Binder edits against a DUF2187 domain-containing protein

A tyrosine stood out on a short loop between two strands of the target, a DUF2187 domain-containing protein from Lactobacillaceae. Its side chain offered both an aromatic face and a hydroxyl group, on a surface that mixed hydrophobic and polar residues.

The target sequence, possibly one domain of the protein, was: METNFQIGDRVACDKFASMSHDFVGSIERIYENSAVVEIIEHHKDDNVAVTDFHNRTVVSLKHMKKITA

The starting design, a 77-residue minibinder, was: SRARELLSLYKIQMKVLLRKVRELGIPFSDVSGKVSEFRRVARKVERSKNPNKLISELWSAFFDFQDDLYMIMEAMQ

Here is the predicted structure of the unmutated complex.
């Protein structure tokens, strides 16, 4: 489990019940066990969910990995 | 009001998840216990004078539900 996340990190997020496919987000806020991520890349099948989320979702830190460019 | 902001996001995510429950034909009885627990904790946050102390409890209640639903969805393959 990665423990060095910070605001602005680009993260690969595992799919979960409300997102049918893996997606890419940018960390907007960090909590003890989760982060609010702005969704920046997502599969078209998740368009409705992303719209309902207003492009933001809460993701467990266990289910994200930092993307290093 | 970090707890209030977070609760607002979880309520939106609950709405999406409950839509999936209906769309996938999952009996509500399979998830109703965890939905009720989330709603109980949500009311706690709404009534609390110090809701930020409840963020971990809110997080746990939401993710317990999401994890259960995810396992059900995986089993439906």
């Amino acid at each position: 489990m990665e423990t060095n996340f910070q605001i602005g990190d680009r993260v690969a997020c595992d799919k979960f019940a409300s997102m049918s496919h893996d997606f890419v987000g940018s960390i907007e806020r960090i909590y003890e066990n989760s982060a609010v991520v702005e969704i920046i890349e997502h599969h078209k099948d998740d368009n409705v969910a992303v719209t309902d989320f207003h492009n933001r979702t809460v993701v467990s830190l266990k289910h994200m990995k930092k993307i290093t460019a | 009001s970090r707890a209030r902001e977070l609760l607002s996001l979880y309520k939106i995510q609950m709405k999406v998840l409950l839509r999936k429950v209906r769309e996938l034909g999952i009996p509500f009885s399979d998830v109703s216990g965890k939905v009720s627990e989330f709603r109980r904790v949500a009311r706690k946050v709404e009534r609390s004078k110090n809701p930020n102390k409840l963020i971990s409890e809110l997080w746990s209640a939401f993710f317990d539900f999401q994890d259960d639903l995810y396992m059900i969805m995986e089993a439906m393959q």

All structures and outcomes here were computed rather than measured, and real binding may differ. Each variant was made by editing the best binder so far, the incumbent, and was compared with it.

Changing Q to K at position 66, in the binder's third helix, was predicted to weaken binding. Neither the starting design nor this variant could be placed reliably on the target, so no contacts explained the difference.

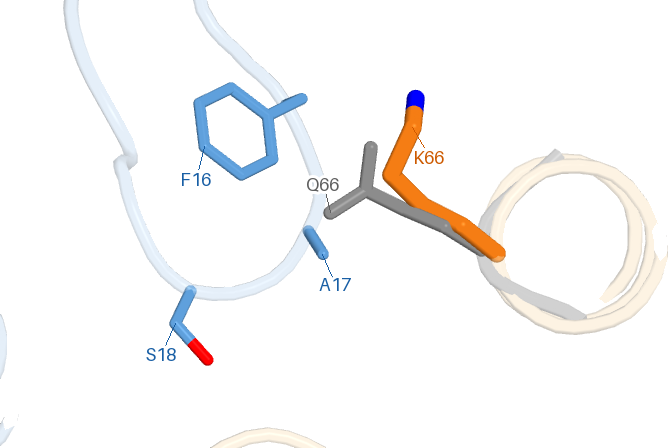
Q to K at position 66 near target F16, A17 and S18, with the old side chain gray, the new one orange and the target residues blue. Dashes in these pictures mark polar contacts in a single prediction; a bond that most other predictions lack is treated as absent in the text.

Carrying Q to M at position 66, the binder was expected to attach less firmly. The hydrophobic side chain also left the binding mode unresolved, and the starting design remained the incumbent.

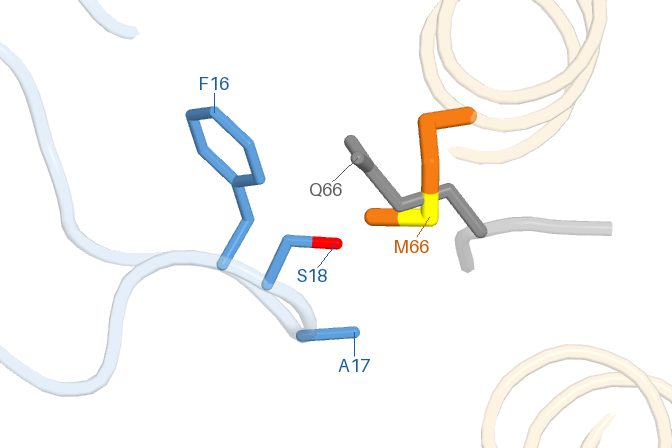
Q to M at position 66, near target F16, A17 and S18.

For the variant with S to A at position 56 and Q to E at position 66, predicted binding was far stronger than the incumbent's. A well-defined complex emerged, in which binder A56 only grazed target N33. Binder E66 rested against target F16 and A17 and formed hydrogen bonds with the backbone of A17 and S18 and the S18 side chain. A carboxylate suits a loop presenting backbone amides and a hydroxyl, although the paired edits could not be credited separately. Both were carried forward.

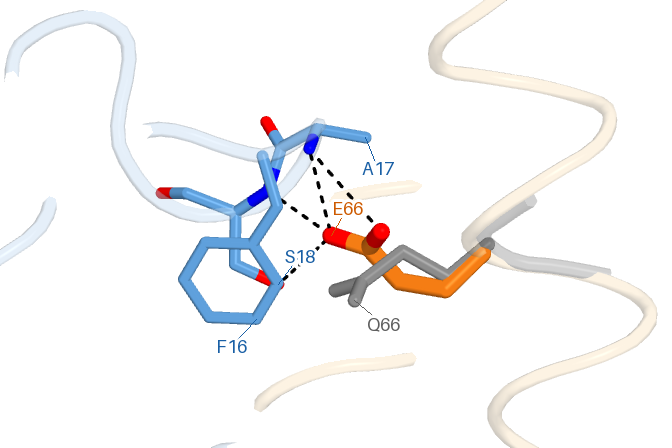
Q to E at position 66, with target F16, A17 and S18.

Grafting Y to M at position 10 onto the incumbent improved its modelled grip. Both side chains reached from the first helix to target V58. Elsewhere, binder R2 gained a backbone hydrogen bond to target Y31, binder L9 left V58, and binder W59 lost a hydrogen bond to target S60. The slimmer methionine may have let the helix settle differently against the target strand. The edit was kept.

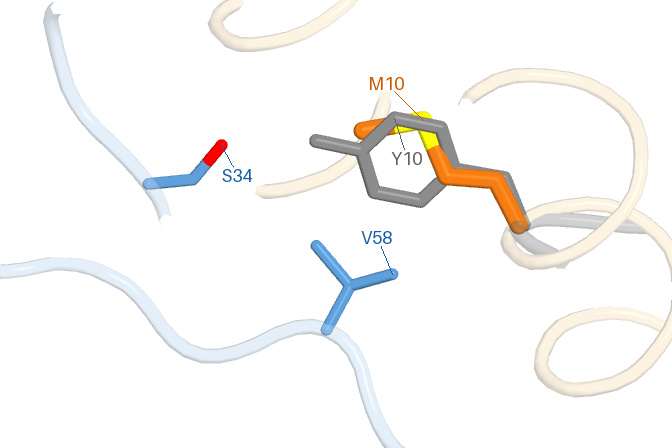
Y to M at position 10, with target S34 and V58.

Changing Q to L at position 13 and E to M at position 66 was predicted to weaken binding greatly. Binder Q13 had hydrogen-bonded to target S18, T57 and the V58 backbone while lying against F53, T57 and V58. The edits removed both its amide and the loop-binding carboxylate of E66, and no dependable complex remained.

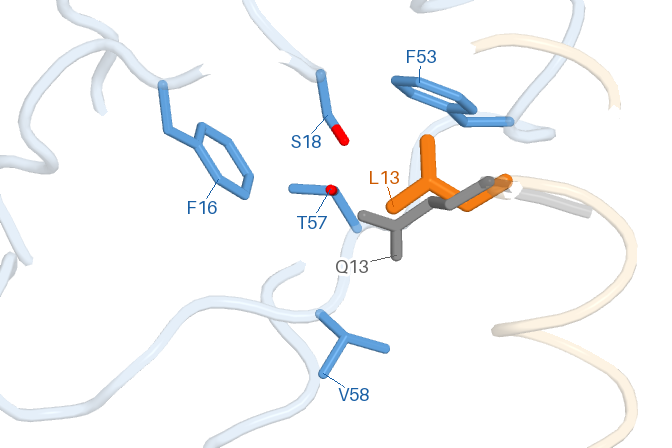
Q to L at position 13, laid onto the earlier design's pose, with target S18, F53, T57 and V58.

Carrying Q to L at position 13 and Y to E at position 70, the binder was expected to attach far less firmly. It adopted a different pose, with L13 against target Y31 and V58 and the glutamine's hydrogen bonds gone. Binder Y70 had covered target K15, F16 and A17, whereas E70 found no lasting partner. Either loss could have contributed.

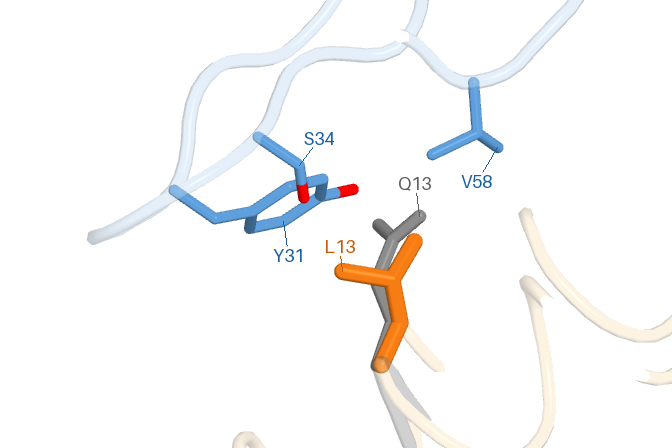
Q to L at position 13, with the old binder laid onto the new pose beside target Y31, S34 and V58.

For the variant with R to E at position 2, computed binding was far weaker than the incumbent's. Near the start of the first helix, R2 had lain against target Y31 and hydrogen-bonded to it and to the I30 backbone. E2 only brushed Y31. Glutamate is shorter and its side chain cannot donate a hydrogen bond to a backbone carbonyl, which probably cost the helix an anchor.

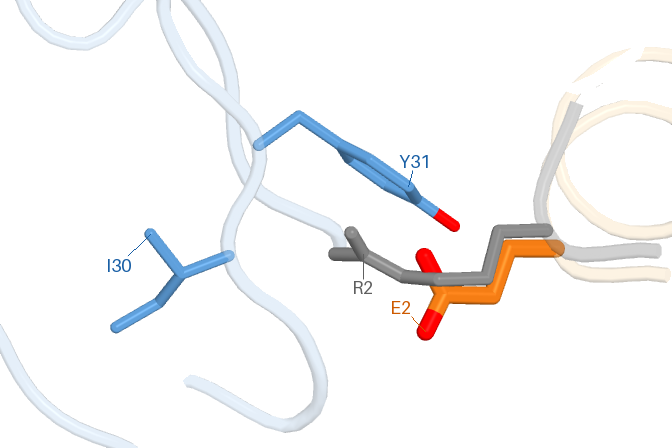
R to E at position 2, with target I30 and Y31.

Introducing I to M at position 12 and E to D at position 66 greatly loosened the incumbent's predicted grip. Binder I12 had touched target F53, and M12 reached D52 and H54 as well. Binder D66 retained the glutamate's partners, and binder L9 regained target V58. These contacts did not explain the loss.

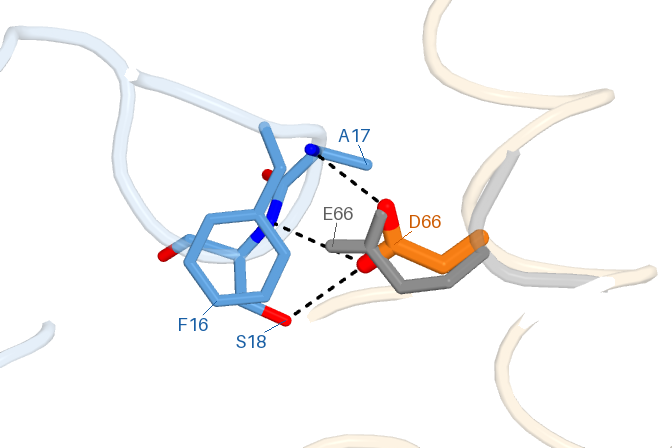
E to D at position 66, with target F16, A17 and S18.

Changing Q to L at position 13 alone was predicted to weaken binding greatly. The pose changed again, bringing leucine against target Y31 and V58. This edit was thus sufficient for a large loss, probably because hydrophobic packing could not replace the amide's hydrogen bonds to target S18, T57 and V58.

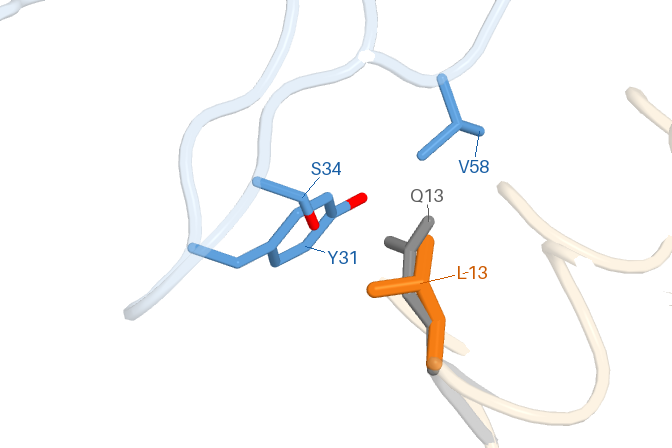
Q to L at position 13, with the old binder superimposed on the new pose near target Y31, S34 and V58.

Carrying L to I at position 6 and M to Y at position 10, the binder was expected to attach far less firmly. Binder L6 had sat against target Y31 and V58, and M10 against V58, but the variant had no reliable placement. An earlier incumbent with Y10 had formed a defined complex and differed only at position 6, suggesting that isoleucine's branch near the backbone fitted poorly there.

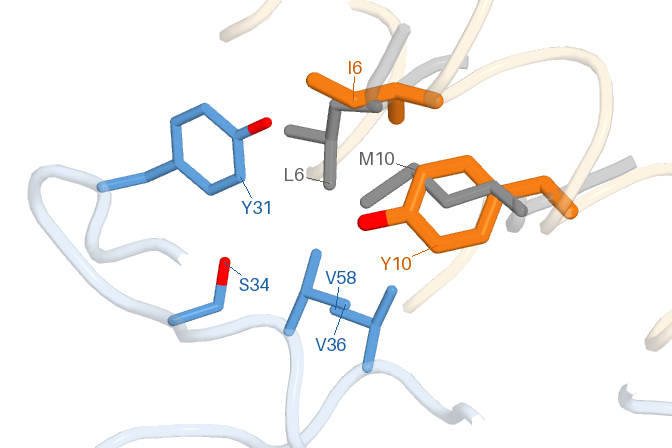
L to I at position 6 and M to Y at position 10, with target Y31, S34, V36 and V58.

For the variant with R to T at position 2 and I to L at position 55, predicted binding was far weaker than the incumbent's. Both positions still touched target Y31, but T2 lacked the arginine's hydrogen bonds to target I30 and Y31. This echoed the glutamate result at position 2, although a contribution from binder L55 could not be excluded.

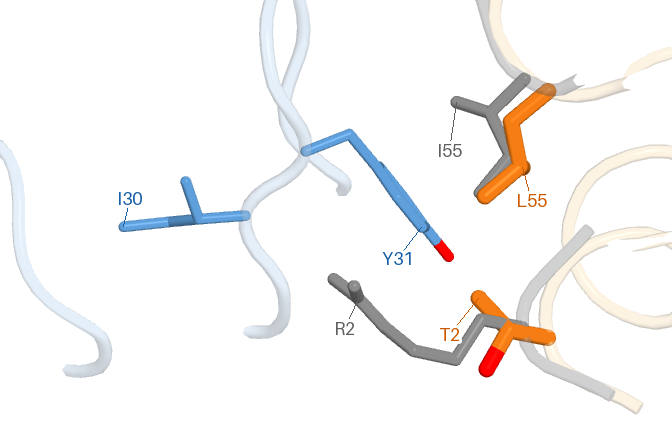
R to T at position 2 and I to L at position 55, with target I30 and Y31.

Grafting F to I at position 63 and E to D at position 74 onto the incumbent sharply loosened its modelled grip. Binder F63 had spanned target F16, V58, V59 and S60, whereas binder E74 had only skimmed target K15. The variant's pose was uncertain. Loss of the broad aromatic ring seemed the likelier cause, but the edits were not separated.

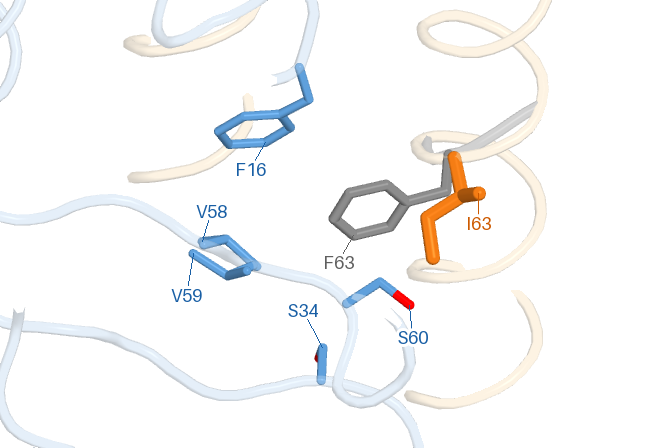
F to I at position 63, laid onto the earlier design's pose, with target F16, V58, V59 and S60.

Changing Q to M at position 13 was predicted to weaken binding greatly, and no clear binding mode survived. Methionine has roughly glutamine's reach but lacks its amide. Together with the leucine result, this implied that the position needed hydrogen bonding as well as bulk.

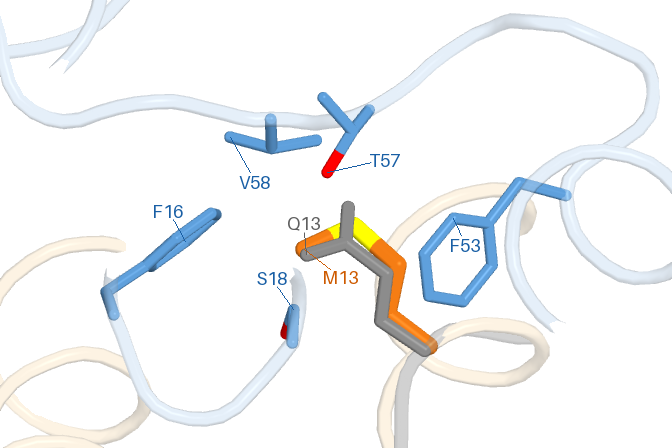
Q to M at position 13, laid onto the earlier design's pose, with target S18, F53, T57 and V58.

Carrying E to R at position 5 and R to M at position 19, the binder was expected to attach far less firmly. These first-helix residues had formed salt bridges, E5 with target R29 and R19 with target D52. One edit reversed a charge and the other removed one, and the binder could no longer be placed with confidence. Either broken pair may have mattered.

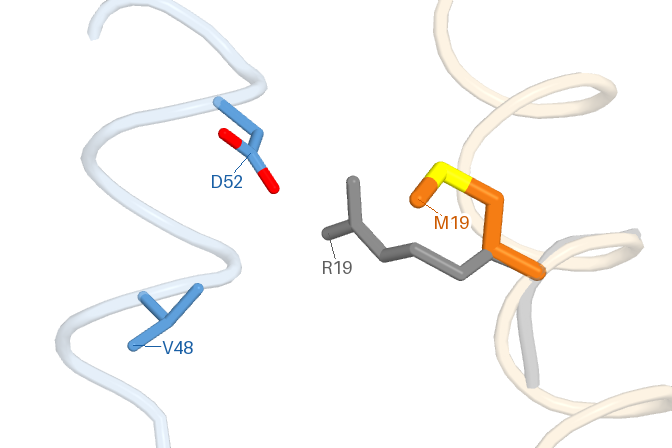
R to M at position 19, laid onto the earlier design's pose, with target V48 and D52.

For the variant with W to E at position 59, computed binding was stronger than the incumbent's. On the third helix, tryptophan had lain against target N33 and S34 and hydrogen-bonded to the N33 backbone. Glutamate bonded to the backbones and side chains of both, which apparently outweighed the like charge of nearby target E32. Binder I55 gained contact with E32, binder F63 exchanged target F16 and V58 for S34, and binder D67 reached F16, while binder E66 lost its bond to the target A17 backbone. This variant became the incumbent.

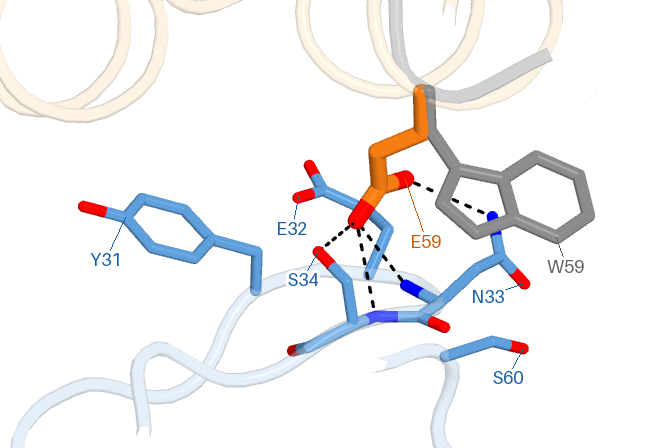
W to E at position 59, with target E32, N33 and S34.

Introducing E to D at position 59 and E to I at position 66 greatly loosened the incumbent's predicted grip. The shorter D59 kept only hydrogen bonds to target S34 and the N33 backbone, and I66 touched only target F16. Binder R2 and Q13 also lost contacts. New interactions, including a salt bridge from binder D67 to target K62, apparently did not offset the reduced hydrogen bonding at both loops.

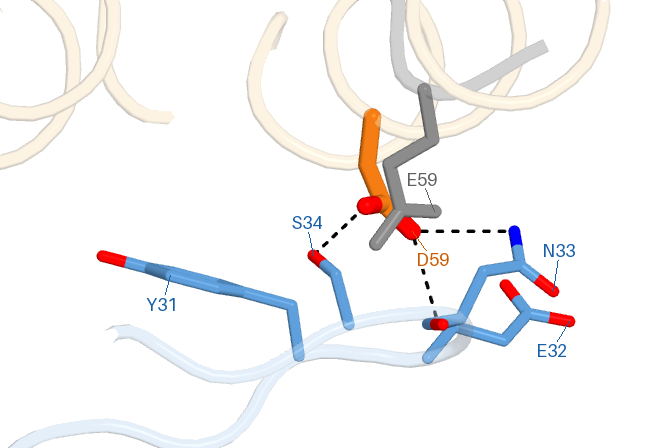
E to D at position 59, with target Y31, E32, N33 and S34.

Changing L to K at position 9 was predicted to weaken binding greatly. Leucine had rested on target V36, and the lysine variant had no trustworthy pose. The cost of placing a charge against a hydrophobic strand residue was a plausible cause.

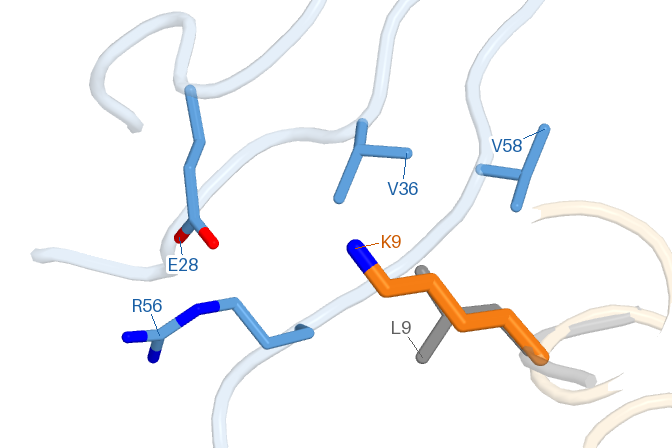
L to K at position 9, laid onto the earlier design's pose, with target E28, V36, R56 and V58.

Carrying L to I at position 69, the binder was expected to attach about as firmly as before. Both isomers touched target A17. Hydrogen bonds appeared from binder K20 to target S20 and from binder E66 to the A17 backbone, while binder Q13 lost its bond to target S18 and binder D67 left target F16. These shifts may have balanced, and the edit was not kept.

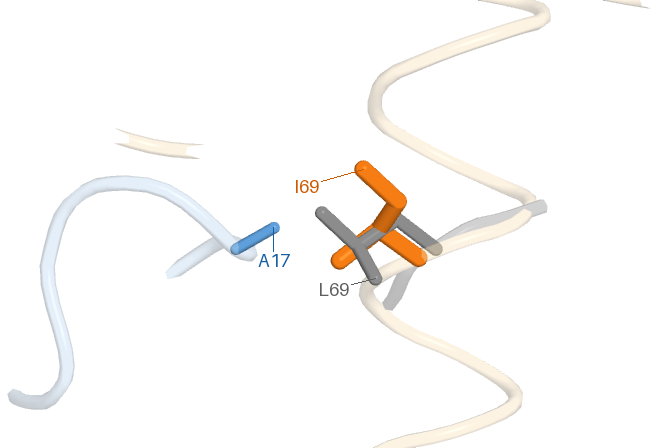
L to I at position 69, with target A17.

For the variant with M to V at position 10, predicted binding was on par with the incumbent's. Valine preserved the contact with target V58, which binder L9 now shared, while binder I55 and E59 ceased packing against target E32. A smaller aliphatic side chain seemed sufficient, but the incumbent was retained.

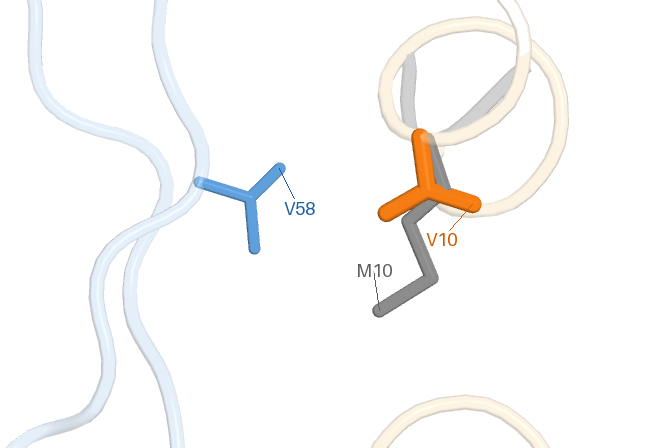
M to V at position 10, with target V58.

The best design overall carried Y to M at position 10, S to A at position 56, W to E at position 59 and Q to E at position 66. It had a confidently modelled interface and far stronger predicted binding than the starting design.

Its sequence was: SRARELLSLMKIQMKVLLRKVRELGIPFSDVSGKVSEFRRVARKVERSKNPNKLIAELESAFFDFEDDLYMIMEAMQ

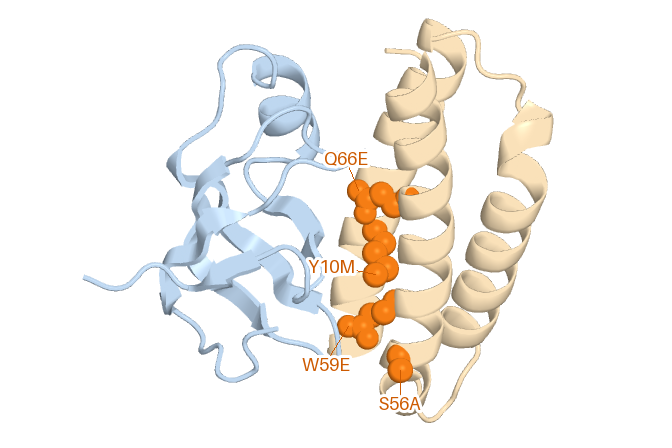
The final complex, with the target pale blue, the binder pale orange and the side chains that differ from the start as orange spheres.

The predictions favored a binder whose first and third helices combined hydrophobic packing with well-placed hydrogen bonds. On the first helix, they favored glutamine at position 13 for target S18, T57 and the V58 backbone, and arginine at position 2 for target I30 and Y31. Leucines at positions 6 and 9, with methionine or valine at 10, covered target Y31, V36 and V58. Binder E5 and R19, edited only as a pair, complemented target R29 and D52. On the third helix, glutamates at positions 59 and 66 suited the target backbone and side chains around N33 and S18, respectively. Aromatic residues at 63 and 70 appeared useful, on evidence from paired edits only, and position 69 accepted leucine or isoleucine.

The clearest changes to avoid, according to the predictions, were hydrophobic replacement of binder Q13, an acid at position 2, isoleucine at 6 and lysine at 9. Large rings were less favorable at positions 10 and 59, and every variant that replaced E66 was predicted to bind far more weakly, although each also carried a second edit.